Student: What are the two sequences?

Tutor: The target is a RidA family protein from Halobacteria: MKPIEPAGHSPPVPISPGVTHDDLLFVSGQVPQEPDSGRILGDDVETQTEAVLENLESVLNEADASLDDVVKTQVFLADIADFDGMNEAYETIVPEPYPARSAVEVGGLVGDILVEIEAIAVVDRD

The starting design is an 83-residue minibinder: SLYILVVRDVRELVVGGETYLVRFFVYRDEDAEDDEDAEYYAHGVVLNSKGKSLFTYYEYGPSVDEVVRKLLEDIERKIEENR

In silico complex, binder last:
């Protein structure tokens, strides 16, 4: 198991931002927060989804991967009514072919955020 | 305590004869009364000419113009280091 961490980012909770095992990269749920103080980026689900995917890209890039290497995402929403807004932002940033996905409403997310996304990517695939 | 989105843009950089795209977002501190008291956060993804992301970078600054300039300067420097 090999942890992946973007430069200058140390999570304040007991997680690794990413972990590789064999040819798989597991990316912890990304949240729409800036790195220094964890303040929330955006006041609607579209903006927060963009921020989450940009943070996910940062972790992927530290493993020499990108969103086009992602094979699975899991989207956690504070409110399922935000599904369409999440999709609008998601399709702007996530390249085709799209990864497998679940999107669900949850009982709560840490902080006052609208969306969190985790991912699995394949690395070193030849 | 929020940052609100104020810029969504894409900028082309040419470094060493190669073209890169920087897709970036700039956010403003919602709590600041005036723009000149505000803190700005910028995050950018650097893409090659085929659209593949290479790395991300971020900066803070006192205005949109200054944080974007700083972000692009740092990105250009990092591209040069990797050459």
């Amino acid at each position: 198991m090999k942890p992946i961490e973007p430069a200058g980012h140390s999570p304040p909770v007991p997680i690794s931002p990413g972990v590789t095992h064999d040819d798989l990269l597991f990316v912890s749920g990304q949240v729409p927060q800036e790195p220094d103080s964890g303040r929330i980026l955006g006041d609607d689900v579209e903006t927060q989804t963009e921020a989450v995917l940009e943070n996910l890209e940062s972790v992927l890039n530290e493993a020499d991967a990108s969103l086009d290497d992602v094979v699975k995402t899991q989207v956690f929403l504070a409110d399922i009514a935000d599904f369409d807004g999440m999709n609008e932002a998601y399709e702007t940033i996530v390249p085709e072919p799209y990864p497998a996905r679940s999107a669900v409403e949850v009982g709560g997310l840490v902080g006052d955020i609208l969306v969190e996304i985790e991912a699995i990517a394949v690395v070193d695939r030849d | 305590s929020l940052y609100i989105l104020v810029v969504r843009d894409v900028r082309e950089l040419v470094v060493g004869g190669e073209t890169y795209l920087v897709r970036f977002f700039v956010y403003r501190d919602e709590d600041a009364e005036d723009d000149e008291d505000a803190e700005y956060y910028a995050h950018g993804v650097v893409l090659n000419s085929k659209g593949k992301s290479l790395f991300t970078y971020y900066e803070y600054g006192p205005s949109v113009d200054e944080v974007v300039r700083k972000l692009l300067e740092d990105i250009e420097r990092k591209i040069e280091e990797n050459r």

Student: What is the site like?

Tutor: It is strongly acidic. A target loop presents E34, D36 and D43 alongside P35, R39, I40 and L41. Next comes a helix bearing E50, E54, E57, S58 and N61, then a stretch with S66, D68 and D69. The binder lays a four-stranded sheet across this surface, with its first strand hydrogen-bonded to the backbone of target I40 and G42.

All structures and binding changes here come from a prediction model, with no laboratory measurement. Each design is compared with the parent sequence, the best one up to that point.

Student: What happens with F25->H and H43->R, in the binder's second and third strands?

Tutor: The pair is predicted to impair binding. Binder F25 rests against target E50 and E54, whereas histidine hydrogen-bonds to them. Binder H43 hydrogen-bonds to target E54 and S58, whereas arginine makes a salt bridge with E54 and a hydrogen bond to N55. These new contacts look reasonable, but binder Y41 and T56 lose some packing, and neither change can be blamed separately.

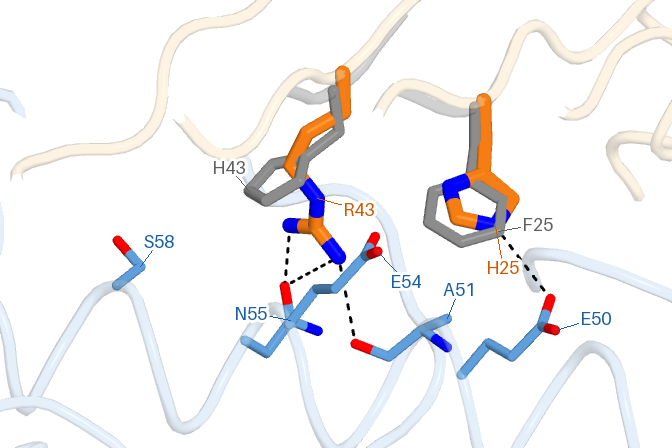
H43->R and F25->H near target E50, E54, N55 and S58, with old side chains in gray, new ones in orange and target residues in blue. Here and below, any dashes link polar atoms that lie close in one sampled model; a bond that most other predictions lack is treated as absent in the text.

Student: How about Y60->N, in the fourth strand?

Tutor: Predicted affinity is lower. The binder's tyrosine lies against target E34 and D36, hydrogen-bonding to E34 and to the backbone of D36. Asparagine only grazes E34, probably because it is too short. Binder Y58 picks up contact with D36, but that apparently does not compensate.

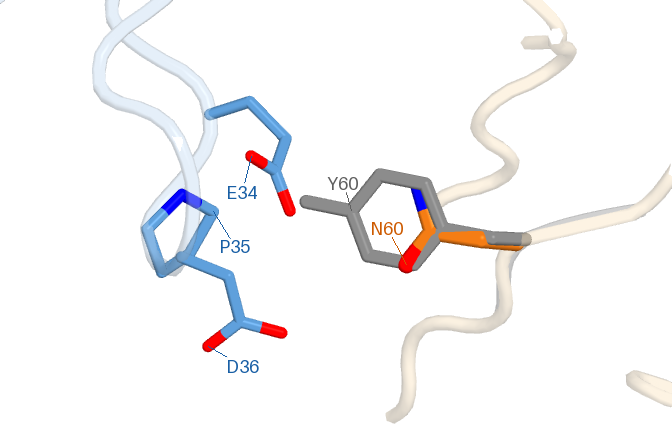
Y60->N beside target E34, P35 and D36.

Student: And V45->L in the third strand, with S53->A in the following loop?

Tutor: This design is predicted to bind far worse. In the parent sequence, both residues touch target E57, and the serine hydrogen-bonds to E57 and N61. Alanine lacks that hydroxyl, and leucine needs more room than valine. Either could matter, but the binder has no reliable placement from which to judge.

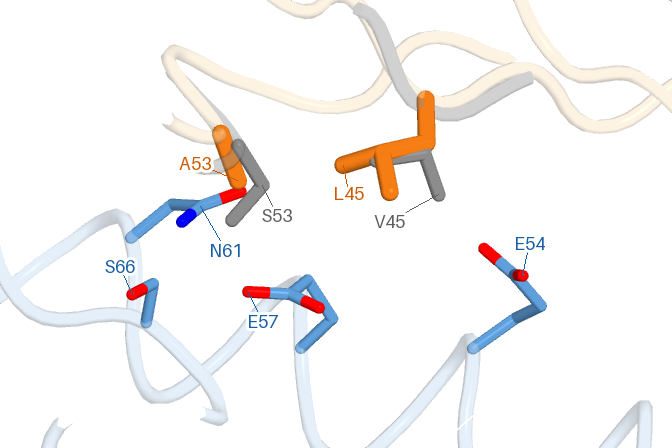
S53->A and V45->L near target E54, E57, N61 and S66.

Student: What does S53->N do alone?

Tutor: The modelled interaction gets much weaker, and the binder's position is again uncertain. Asparagine can form hydrogen bonds, so polarity alone is not enough. The likely requirement is serine's particular geometry, a small hydroxyl held close to target E57 and N61.

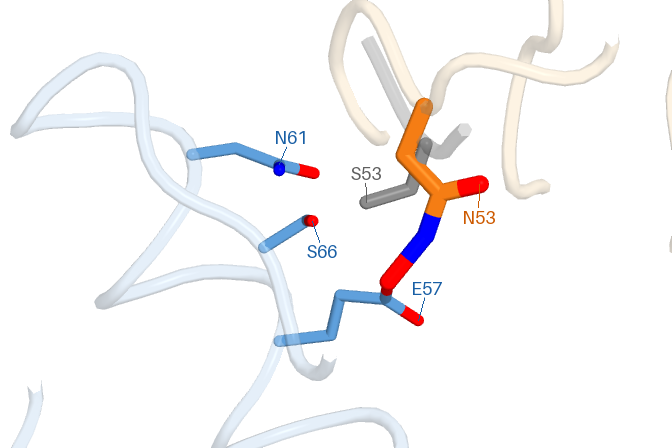
S53->N beside target E57, N61 and S66.

Student: What about Y3->V, R23->I, F25->Y and F55->H together?

Tutor: That makes a far poorer predicted binder, with no dependable docked structure. Valine removes the first-strand ring that lies against target E34, R39 and L41. Isoleucine removes the charge that bridges to target E54 and E57. Binder position 25 gains a hydroxyl near target E50, while position 55, which bonds to target N61 through its backbone, becomes more polar. The first two losses look costly, but the four effects cannot be separated.

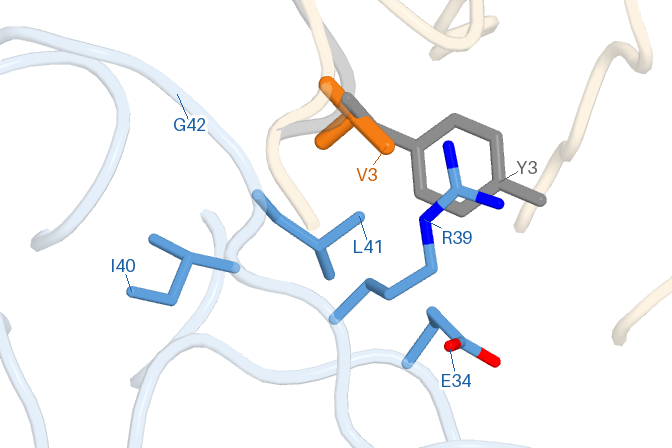
Y3->V laid onto the parent sequence's pose, near target E34, R39, I40, L41 and G42.

Student: How does Y60->E fare?

Tutor: It is predicted to impair binding severely. The binder loses the tyrosine's packing and hydrogen bonds, and now places a negative charge close to target E34. Repulsion would explain why glutamate does even worse than neutral asparagine. Binder Y41 and Y58 also lose their packing against target P35.

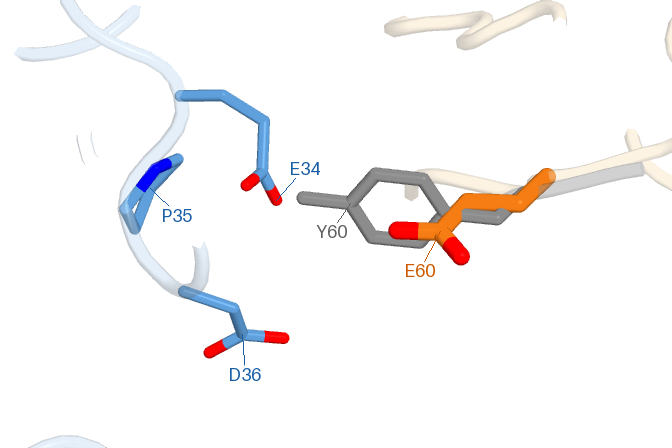
Y60->E beside target E34, P35 and D36.

Student: What of R8->K in the first strand, with S53->Q?

Tutor: Predicted affinity is far lower, and no trustworthy arrangement emerges. Binder R8 forms a salt bridge with target E50, which lysine could in principle keep. Glutamine is much longer than the serine that bonds to target E57 and N61. Given the asparagine result, I suspect position 53, although the lysine may contribute.

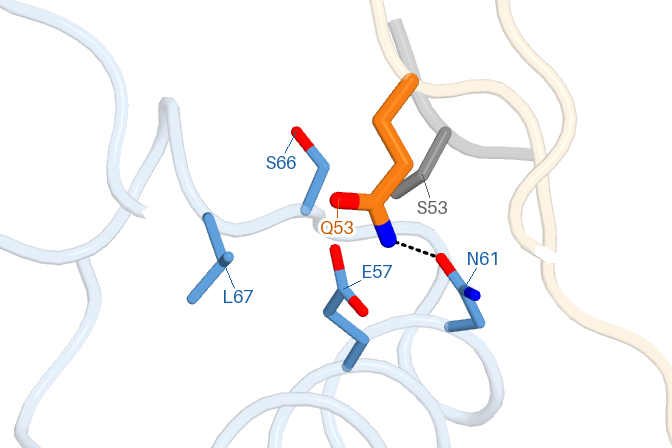
S53->Q near target E57, N61, S66 and L67.

Student: And E39->D, in the binder's third strand?

Tutor: Predicted binding is essentially unchanged, so the parent sequence stays. The glutamate only brushes target R39, and the shorter aspartate has no lasting target contact. There seems to be little to lose here.

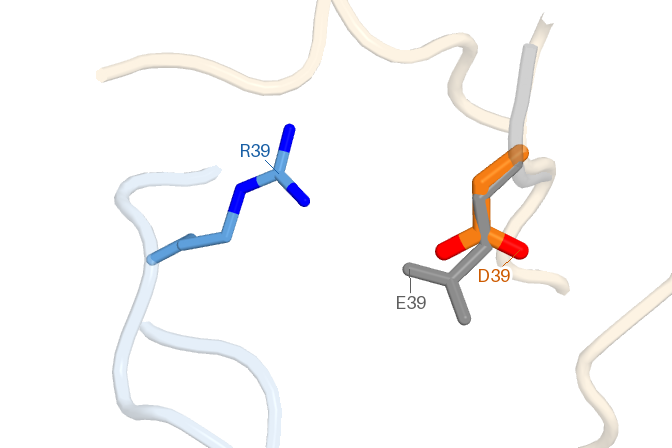
Binder E39->D near target R39.

Student: What follows from L2->A and Y58->M?

Tutor: The design is predicted to bind worse. Binder L2 lies against target I40 and D43. Alanine keeps the I40 contact and adds a backbone hydrogen bond to target R39, but no longer reaches D43. Methionine sits against target P35 as the tyrosine does. Elsewhere, binder H43 and Y60 each lose a hydrogen bond. Smaller side chains may support the interface less well, though neither change is isolated.

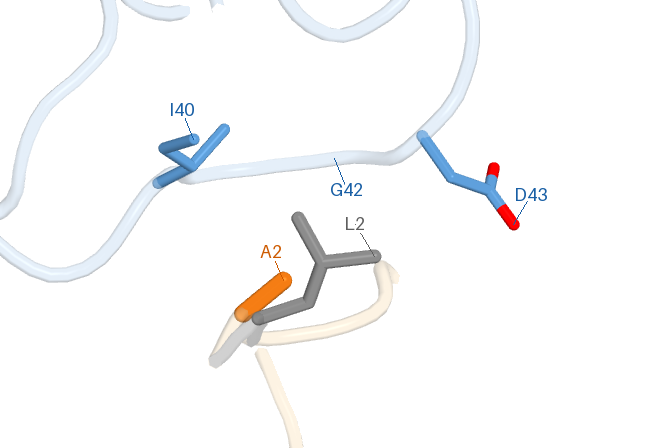
L2->A beside target I40, G42 and D43.

Student: How about L2->F, Y27->S, H43->Y and L54->V on the binder?

Tutor: The modelled interaction gets far weaker, leaving no credible pose. Phenylalanine adds bulk beside target I40 and D43, and serine removes the ring covering target L41. Tyrosine replaces the histidine bonded to target E54 and S58, while valine replaces a leucine that scarcely meets target N61. Crowding or lost packing is plausible, but the cause is unresolved.

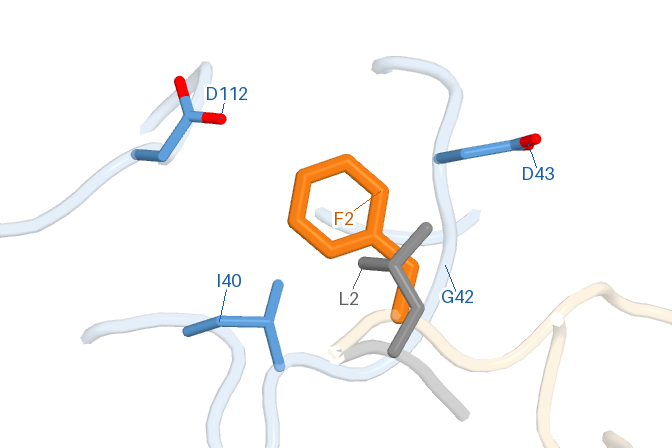
L2->F near target I40, G42, D43 and D112.

Student: What does L5->I do in the first strand?

Tutor: Predicted affinity stays about level, and the change is not kept. Both of these similar hydrophobic side chains rest against target T47. Binder R8 gains a hydrogen bond to T47, with no evident benefit.

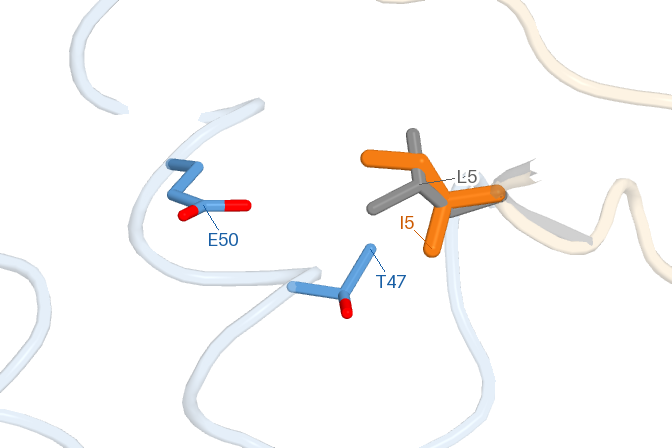
L5->I beside target T47 and E50.

Student: And Y3->W, H43->R, K52->R and L54->V together?

Tutor: They are predicted to improve binding, and this becomes the parent sequence. Binder W3 keeps the tyrosine's packing and backbone pairing, and its ring NH can donate the new hydrogen bond to target E34. Binder R43 forms a salt bridge with target E54, touches L41, and hydrogen-bonds to N55 and the backbone of A51.

Binder R52 keeps the lysine's links to target S66, D68 and D69, adding packing on S66 and a bond to the backbone of D64. Arginine's broad, positive tip suits such oxygen-rich surroundings. Binder V54 remains marginal, while binder R23 loses its bridge to target E54 and gains contact with I93. The credit belongs to the set, especially since H43->R and L54->V also occur in designs with lower predicted affinity.

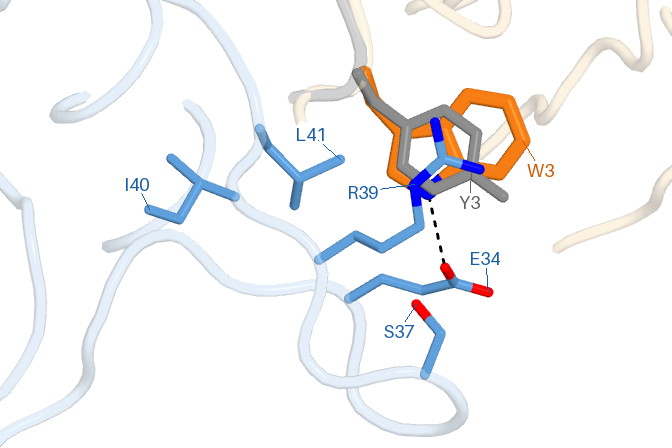
Y3->W near target E34, S37, R39, I40 and L41.

Student: What about L71->F, in the binder's helix?

Tutor: The result is a better predicted binder, so the change is carried forward. Neither side chain makes steady contact with the target, so the contacts do not explain it. A larger hydrophobic residue might firm up the binder's own fold, but that is conjecture.

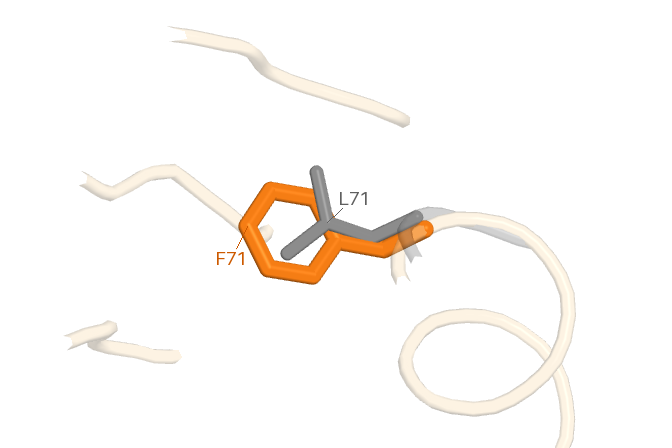
L71->F, with no target residue close enough to be drawn.

Student: And I4->L in the first strand, with L47->F in the third?

Tutor: Predicted affinity is higher, and both changes join the parent sequence. Binder L4 settles against target D43, whereas isoleucine has no persistent target contact. Position 47 stays off the interface with either residue, and binder R52 loses its bridge to target D68. The added packing may help, but so might an indirect effect of the phenylalanine.

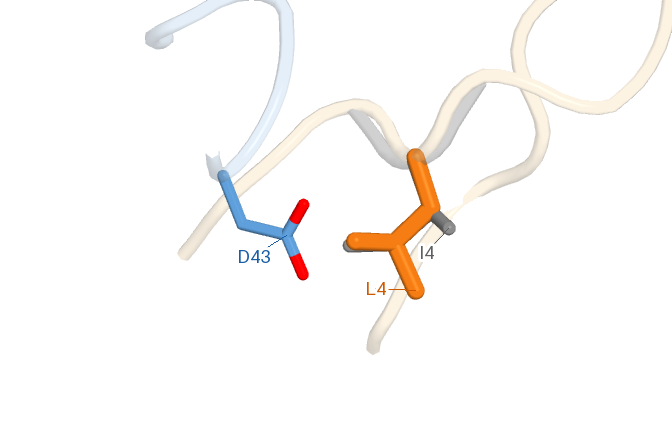
I4->L beside target D43.

Student: What happens with R23->V and D29->E, both in the second strand?

Tutor: This design is predicted to bind much worse, and its placement becomes unreliable. Binder R23 bridges to target E57 and lies against I93, and valine has neither its charge nor its reach. Binder D29 by now hardly touches target R39, and glutamate preserves its charge. Losing the arginine is the likelier cause, consistent with the design containing R23->I, though neither replacement appears alone.

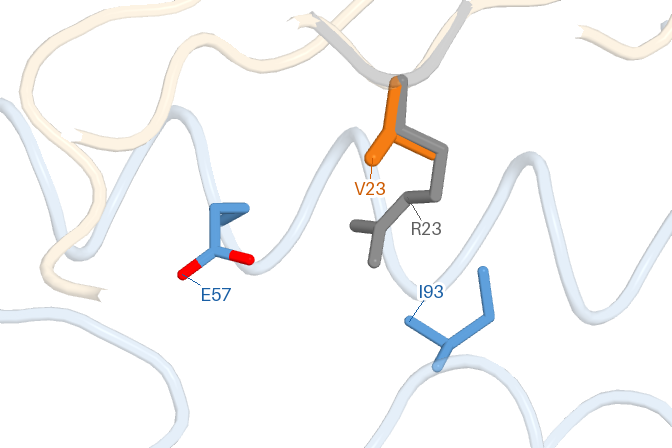
R23->V laid onto the parent sequence's pose, near target E57 and I93.

Student: How do F25->H, D29->S, Y41->K and T56->S fare on the binder?

Tutor: The modelled interaction gets much weaker. Binder H25 keeps contact with target E50 and adds a hydrogen bond, while S29, like the aspartate, only skims target R39. Binder K41 gains a salt bridge with target E34 but gives up the tyrosine's packing on L41. Binder S56 loses the threonine's packing on target E57 and S58 and its hydrogen bond to S58. Whichever change dominates, the new polar contacts apparently cannot replace a close fit.

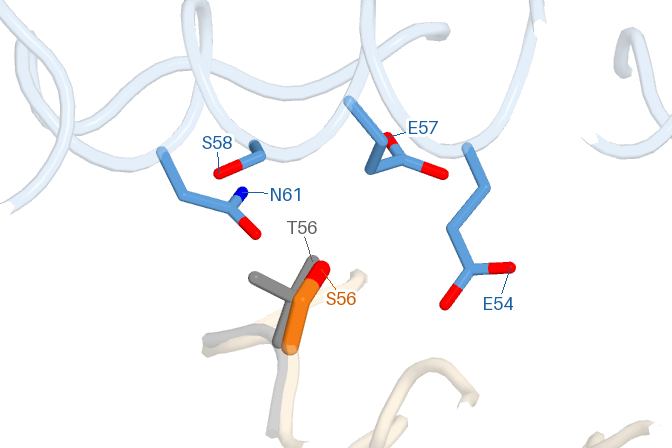
T56->S near target E54, E57, S58 and N61.

Student: Which design is best overall?

Tutor: The one carrying Y3->W, I4->L, H43->R, L47->F, K52->R, L54->V and L71->F. It is predicted to bind far better than the starting design, with a confidently modelled interface.

Its sequence is: SLWLLVVRDVRELVVGGETYLVRFFVYRDEDAEDDEDAEYYARGVVFNSKGRSVFTYYEYGPSVDEVVRKFLEDIERKIEENR

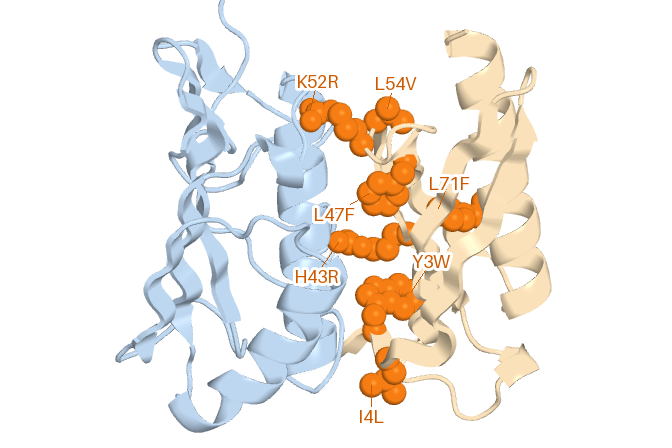
The whole final complex, with the target in pale blue, the binder in pale orange and side chains that differ from the start as orange spheres.

Student: So what does this target want from a binder?

Tutor: The predictions favor a sheet that pairs with the backbone of target I40 and G42 and covers that loop with large side chains. Binder W3, Y27, Y41 and Y60 supply rings around target E34 and L41, while leucines at binder positions 2, 4 and 5 meet target I40, D43 and T47.

Along the acidic surface, the favored design has arginines at binder positions 8, 23, 43 and 52, facing target E50, E57, E54 and D69 respectively. Among them it keeps F25, V45, S53 and T56 closely fitted to the target helix. Phenylalanine at binder position 71 is also favored, away from the interface.

The clearest things to avoid, each supported by a single change, are enlarging binder S53 and replacing Y60 with a short or acidic residue. Combined changes also argue, less firmly, against removing binder R23 or trading aromatic packing for polar contacts.